Student: What is the target, and where does the binder sit?

Tutor: It is a bacterial protein with a multicopper oxidase domain. The site spans loops, strands and short helical stretches, mixing hydrophobic side chains with histidines and charged residues. Every structure and every effect on binding discussed here is computed, not measured.

Student: The target sequence is: MDGSIPTGLSTLAPLTDPGPQPAREFSFDGMSKINGKVYDMADPGFTVPKGVTERWRFTTKGNAPHPVHVHGAYFQVASRVGGRGELFPWEYGWKDTVLLEDGETVDVLIRFDHSAVSGLYLMHCHKLEHEDMGMMTNFTVE

The starting minibinder, 94 residues long, is: GLKTVIIRLFPDKDPDRVSIFVVDLKGNVLSSVEVKNSDFSESFEVDENSVVIIQEEIEDEPIYLDQEIVVDGKTRKERLMVLPGEFDLMILVR

Predicted structure:
Amino acid sequence: MDGSIPTGLSTLAPLTDPGPQPAREFSFDGMSKINGKVYDMADPGFTVPKGVTERWRFTTKGNAPHPVHVHGAYFQVASRVGGRGELFPWEYGWKDTVLLEDGETVDVLIRFDHSAVSGLYLMHCHKLEHEDMGMMTNFTVE
Amino acid sequence: GLKTVIIRLFPDKDPDRVSIFVVDLKGNVLSSVEVKNSDFSESFEVDENSVVIIQEEIEDEPIYLDQEIVVDGKTRKERLMVLPGEFDLMILVR
């Protein structure tokens, strides 16, 4: 191994940017909350339309970094504002997790369109302690 | 400080390629290994501010991947549906 990760670890074509306004915003706060809520399996969460590219915006009020992990689709990091303000080489391409650091606003582009993808999915912080404390939300793809 | 990370992967069918990279928060690659078997278990001693990247290439159909991540004895088990294409899963060590 040459000791570096190539730019664009994934080679799939970019998603078309739907514009600067996020379809959804998620604040990862404290050790357990997304948008003020601890995970509740009985709460159906939100609904995401299949085949539609959306901009999702991640922010945090502390206890970063939060590795934001999304099930059911891969996303591309569209922007990182605040914090370090740029992407590392290994942040380009298709991802299912993005680091969210203090003071940052991170936007991703995401589309749920694979034929096997339908029904109930999760998004959560991929840090064990935060996930165990319920920093997680569900959503439905239809 | 240093943390012990164990990554165990149990795919229901072999991916075309899997590589695991350990990187720091400055983007430097600290170590790497190519997974050569469908069932994989590897142990790393890494700085607590490290990110582990699992890069996968999957042909035509989704696979189910049972993933076990152990950080200093704390275990997370997760069943993922990994979609066709070439993808990166990231895990923060701390």

Taking that as the current lead, what happens if binder Gly27 goes to Thr and Met81 to Phe?

Tutor: The mutant is predicted to bind far worse. Binder Gly27 lies in a loop grazing target Phe88 and Trp90, and Met81 rests against target Ala116. Both replacements add bulk, but the mutant cannot be placed reliably on the target, so the cause is unclear.

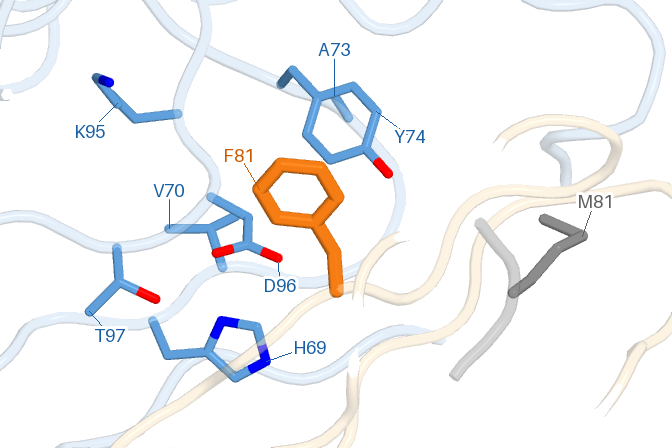
Met81 to Phe, overlaid on the earlier design's position near target Tyr74 and Asp96, with the old side chain gray, the new one orange and target residues blue. The close-ups each come from a single predicted structure, whose polar contacts are dashed; the text goes by what most predictions agree on, which may be fewer bonds.

Student: What about binder Ile58 to Val?

Tutor: It scores level with the current lead and is not kept. Neither side chain makes lasting contact with the target from this loop.

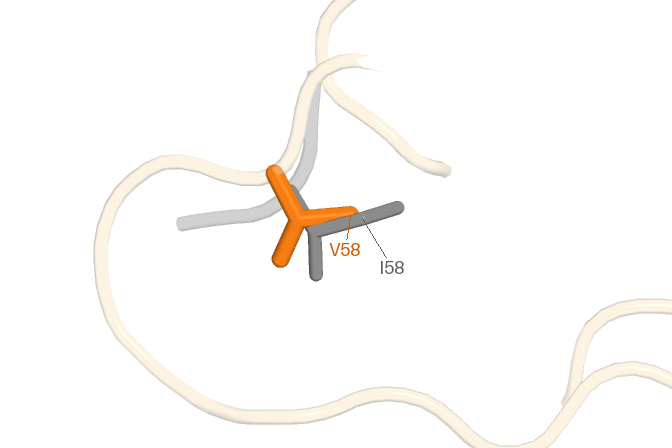
Ile58 to Val, with no target residue close enough to draw.

Student: And binder Leu89 to Thr?

Tutor: That is computed to be unfavorable. On the binder's last strand, leucine leans against target Asp96, whereas threonine hydrogen-bonds to target Asp96 and Thr97. Perhaps those bonds do not repay the lost hydrophobic bulk in this setting.

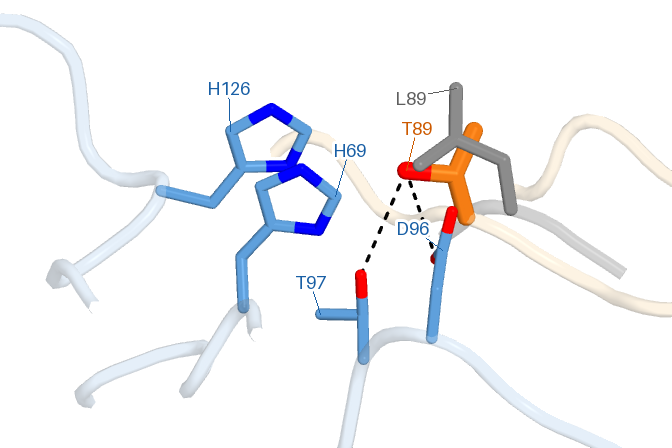
Leu89 to Thr beside target Asp96 and Thr97.

Student: Suppose binder Val51 goes to Leu, Arg76 to Tyr and Ile91 to Tyr.

Tutor: This mutant is expected to be a stronger binder and becomes the current lead. Binder Leu51 reaches target Leu99, which valine only brushed. Tyr76 gives up arginine's salt bridge to target Glu131, but keeps target Leu128 and meets Asp132. Tyr91 retains target His126 and adds Leu128. Fuller coverage of the two target leucines may help, though no single change can take the credit.

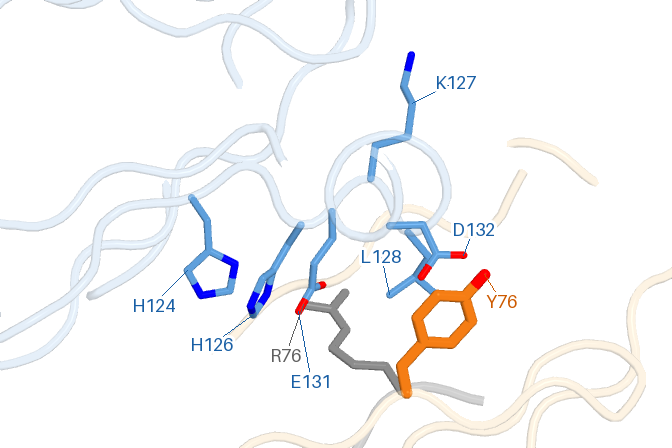
Arg76 to Tyr near target Leu128, Glu131 and Asp132.

Student: How does binder Met81 to Ile fare?

Tutor: It is predicted to bind about as well, so methionine stays. Isoleucine settles against target Ala116, where methionine now only skims Ala116, Val117 and Tyr121. That closer touch apparently adds little.

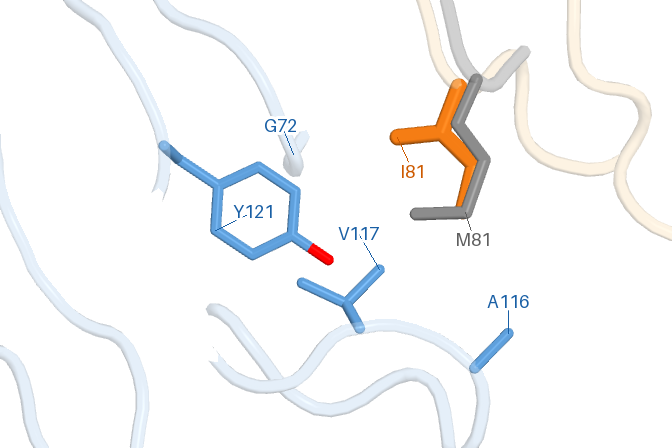
Met81 to Ile near target Ala116, Val117 and Tyr121.

Student: What of binder Phe21 to Met, Tyr76 to Arg and Leu89 to Gln?

Tutor: The mutant scores far below the current lead. Binder residue 21 leaves target Ile5 and Pro6 for Trp90, and Gln89 loses leucine's contacts with target His69 and His126. Arg76 forms a salt bridge to target Asp132, but the whole binder shifts, and its Gly27 loses a backbone hydrogen bond to target Trp90. The lost hydrophobic contacts may have helped hold it in place.

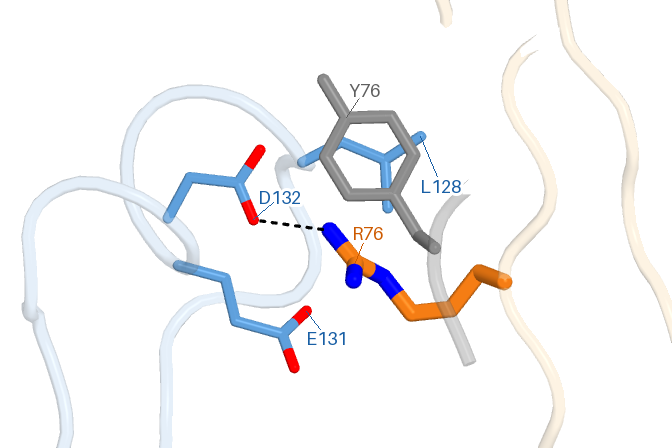
Tyr76 to Arg near target Leu128, Glu131 and Asp132.

Student: And binder Pro62 to Thr with Phe87 to His?

Tutor: The pair is predicted to bind worse. Threonine loses the loop proline's contact with target His114. Histidine keeps phenylalanine's target neighbors, Tyr74 and Asp96, and hydrogen-bonds to the latter, while binder Glu78 loses its bonds to target His71 and His124. Either change could be responsible.

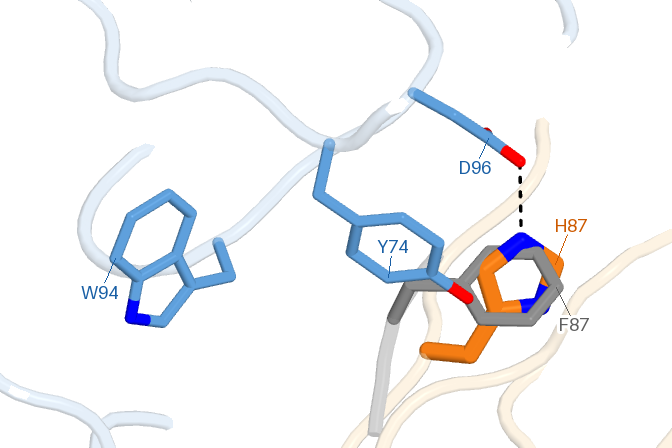
Phe87 to His among target Tyr74, Trp94 and Asp96.

Student: What if binder Tyr76 goes to Arg, Leu80 to Phe and Leu89 to Thr?

Tutor: Together they are computed to be favorable, and all three enter the current lead. Binder Arg76 forms salt bridges with target Glu131 and Asp132. Phe80 lies against target His69, which leucine hardly reached. Thr89 exchanges contacts with target His69 and His126 for hydrogen bonds to Asp96 and Thr97. Since threonine alone scored lower earlier, either its companions outweigh it or its new surroundings suit it better.

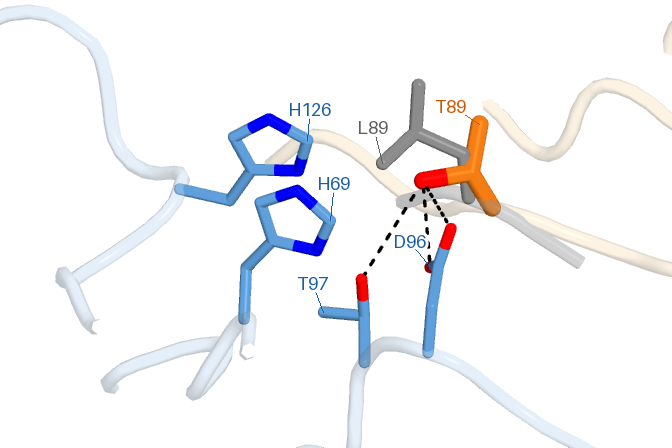
Leu89 to Thr among target His69, Asp96, Thr97 and His126.

Student: How about binder Val23 to Ala, Arg76 to Tyr and Phe87 to Asn?

Tutor: A weaker binder is expected. Binder Ala23 still touches target Trp90, and Tyr76 replaces the salt bridges with a hydrogen bond to target Asp132. Asn87 keeps target Tyr74 but loses Leu12 and Trp94, while binder Phe21 and Val29 leave target Ile5. Thinner hydrophobic contact is a plausible cause.

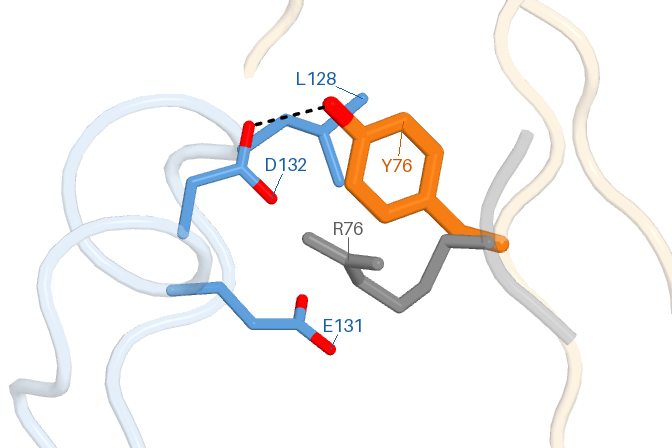
Arg76 to Tyr beside target Leu128, Glu131 and Asp132.

Student: What do binder Glu42 to Val and Val52 to Ile do?

Tutor: The mutant scores above the current lead and replaces it. Neither strand position contacts the target steadily, before or after, so direct contacts do not explain it. Binder Leu51 does gain target Trp90, possibly through a small adjustment of the sheet.

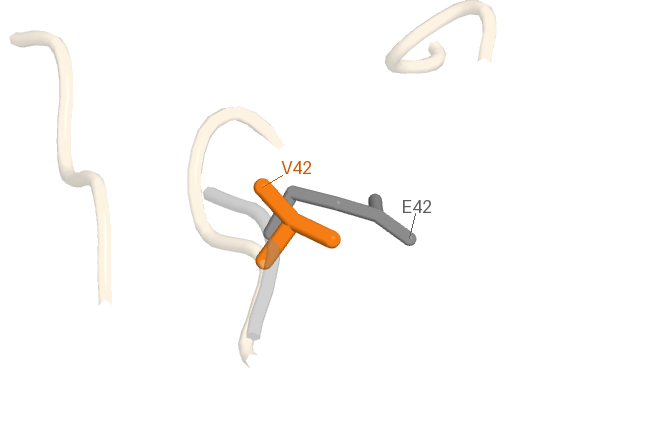
Glu42 to Val, with no target residue in drawing range.

Student: And binder Arg76 to Ser?

Tutor: It is predicted to bind better and is carried forward. Serine loses the salt bridge to target Asp132, yet still touches target Leu128 and hydrogen-bonds to Glu131. Nearby binder Lys74 gains contact with target Leu128 and Glu129. The small side chain may give its neighbor room, and a positive charge at position 76 appears dispensable.

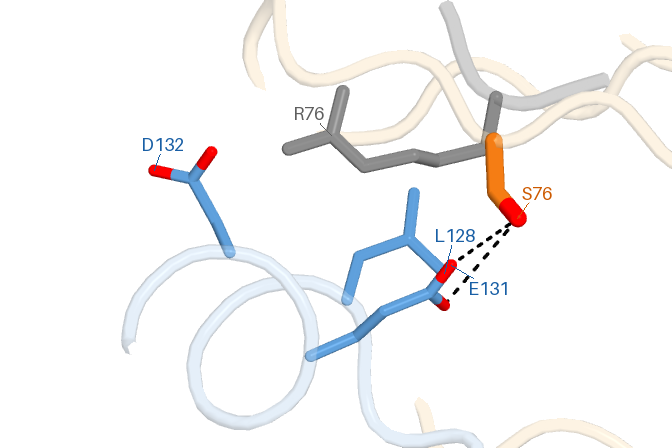
Arg76 to Ser near target Leu128, Glu131 and Asp132.

Student: What about binder Gly85 to Ala with Leu92 to Ile?

Tutor: That combination is computed to be unfavorable. Binder Ala85 gains target Leu12 and Tyr74, but neighboring Glu86 loses its backbone hydrogen bond to target Leu9. Ile92 keeps target Pro65, Pro67 and Lys127, yet loses leucine's backbone bond to His126. Losing glycine's flexibility or branching close to the backbone could each disturb these pairings.

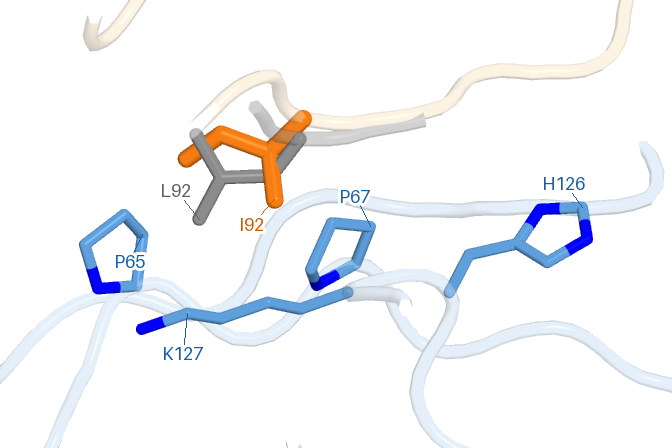
Leu92 to Ile among target Pro65, Pro67, His126 and Lys127.

Student: What happens with binder Gly27 to Ile?

Tutor: The mutant is expected to be a much weaker binder. Glycine's backbone hydrogen-bonds to target Trp90. Isoleucine instead presses against target Phe88 and Trp90, and binder Val23 and Leu51 lose that tryptophan. The loop probably has no room for a branched side chain, which also fits the earlier mutant carrying threonine there.

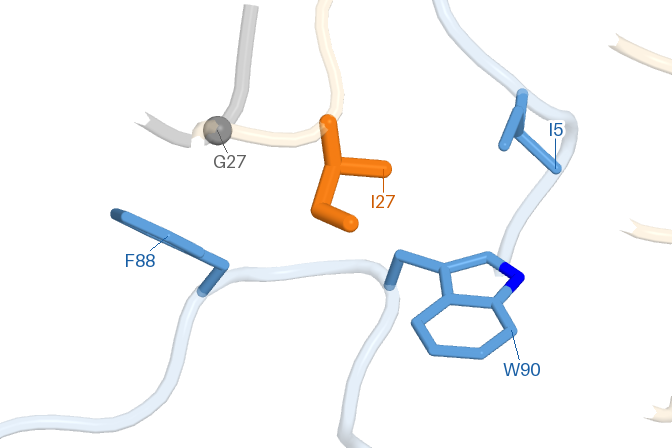
Gly27 to Ile beside target Phe88 and Trp90.

Student: And binder Ile53 to Ala with Phe87 to Asn?

Tutor: This scores below the current lead. Binder Ala53 no longer reaches target Trp90. Asn87 hydrogen-bonds to target Tyr74 but loses Leu12 and Trp94. Both changes remove hydrophobic surface facing a tryptophan, so both may contribute.

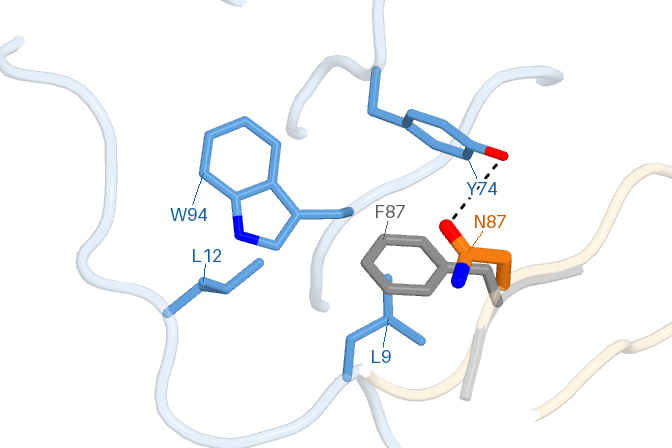
Phe87 to Asn near target Leu12, Tyr74 and Trp94.

Student: Suppose binder Phe80 goes to Leu, Glu86 to Arg and Asp88 to Glu.

Tutor: The mutant is predicted to bind far worse. Binder residue 80 only grazes target His69 either way. Arg86 loses the backbone bond to target Leu9 and most of the contact with Pro6. Glu88 keeps the salt bridge to target Lys95 and adds a backbone bond to Asp96. A loosened hold on the target's N-terminal loop is one possible explanation.

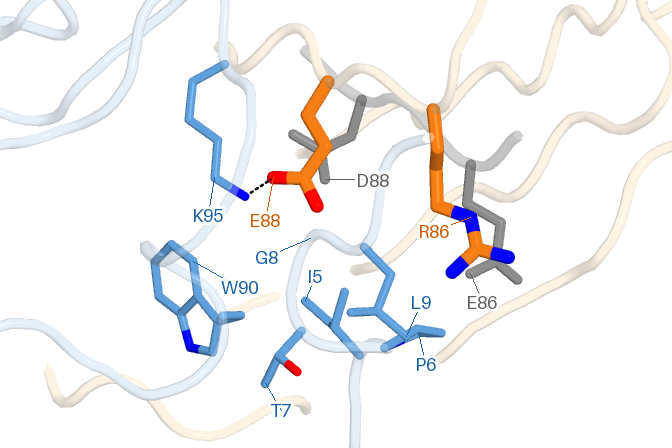
Asp88 to Glu and Glu86 to Arg near target Pro6, Leu9 and Lys95.

Student: How does binder Tyr91 to Leu compare?

Tutor: It is computed to be unfavorable. Leucine keeps target His126 but loses Leu128, as does binder Ile69, and binder Ser76 loses its bond to target Glu131. The ring seems to span His126 and Leu128 in a way that neither leucine nor the original isoleucine does.

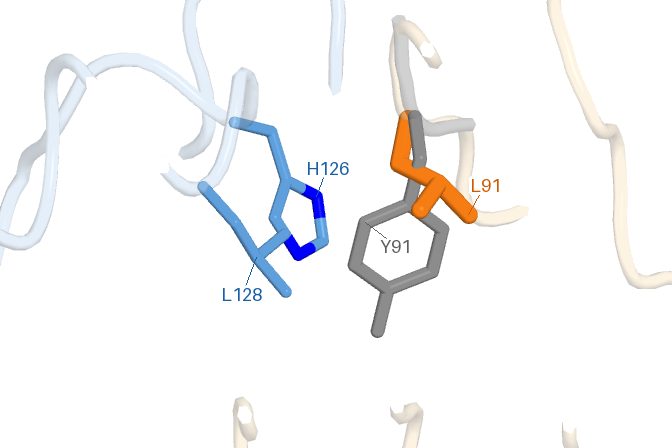
Tyr91 to Leu beside target His126 and Leu128.

Student: What of binder Ile53 to His, Phe87 to Tyr and Asp88 to Glu?

Tutor: That mutant scores far below the current lead. Binder His53 still meets target Trp90, though with a more polar surface. Tyr87 hydrogen-bonds to target Asp96 and loses Leu12 and Trp94. Glu88 again holds target Lys95, while binder Glu78 comes near the like charge of target Glu131. The added polar bonds apparently do not compensate, but the changes cannot be separated.

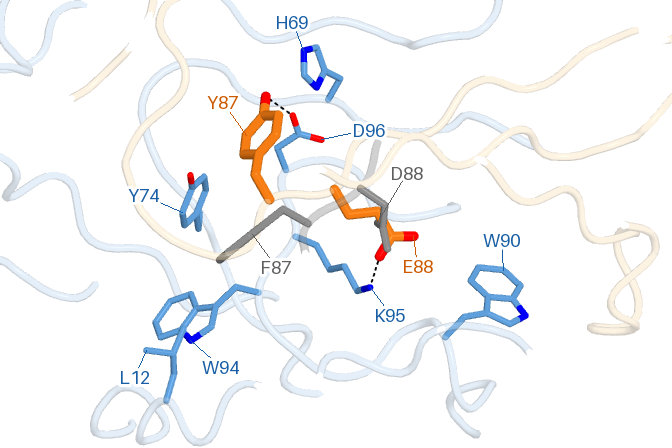
Phe87 to Tyr and Asp88 to Glu near target Tyr74, Trp94, Lys95 and Asp96.

Student: And binder Leu25 to Ala?

Tutor: It is expected to be a weaker binder. Leucine reaches from its loop to target Pro65, while alanine makes no lasting target contact, and binder Glu86 loses its backbone bond to target Leu9. The longer side chain probably helps secure this edge.

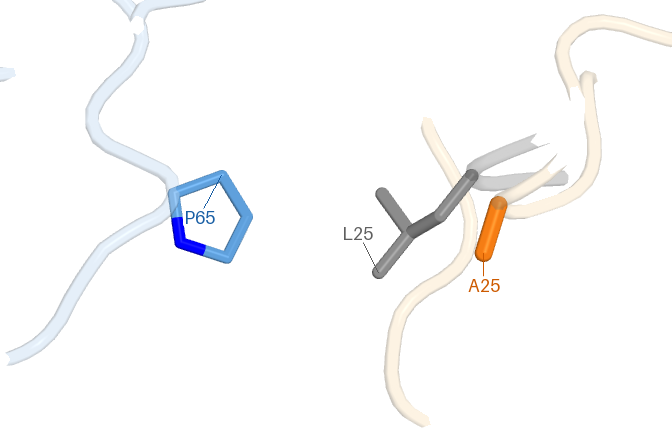
Leu25 to Ala near target Pro65.

Student: Which design comes out best overall?

Tutor: The one made by changing Arg76 to Ser, which also carries Val42, Leu51, Ile52, Phe80, Thr89 and Tyr91. It is predicted to bind far better than the start, with a confidently modelled interface.

Its sequence is: GLKTVIIRLFPDKDPDRVSIFVVDLKGNVLSSVEVKNSDFSVSFEVDENSLIIIQEEIEDEPIYLDQEIVVDGKTSKERFMVLPGEFDTMYLVR

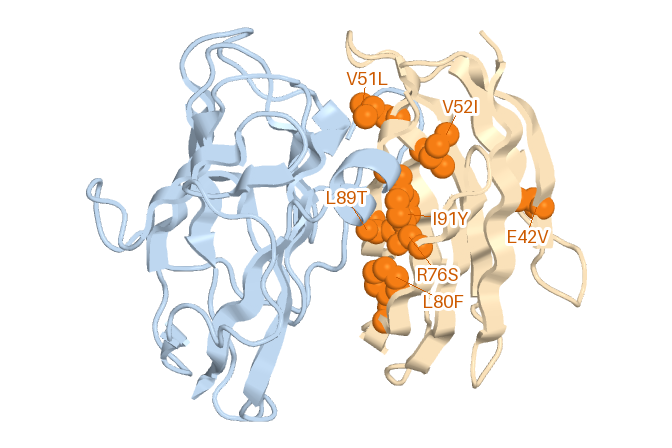
The final complex, with the target pale blue, the binder pale orange and side chains that differ from the start as orange spheres.

Student: So what does this target want from a binder?

Tutor: The predictions favor a last strand lying closely along the site. Binder Phe87 covers target Leu12, Tyr74 and Trp94, Asp88 pairs with target Lys95, and Met90 and Leu92 combine hydrophobic contact with backbone bonds to target His126. Around target Trp90, they favor hydrophobic binder residues at 23, 51 and 53, with Phe21 and Val29 covering target Ile5.

Single changes give the clearest predicted preferences on the binder: glycine at 27, a leucine at 25 that reaches target Pro65, an aromatic ring at 91 spanning target His126 and Leu128, and small, polar serine over arginine at 76.

The predictions argue against bulk at binder position 27 and against trimming those hydrophobic contacts. Less certainly, because they only appear in combination, they disfavor more polar residues at 87, glutamate at 88, and changes that disturb the backbone pairing of binder Glu86 with target Leu9. An extra hydrogen bond or salt bridge is no guarantee of better predicted binding, especially when it costs hydrophobic contact.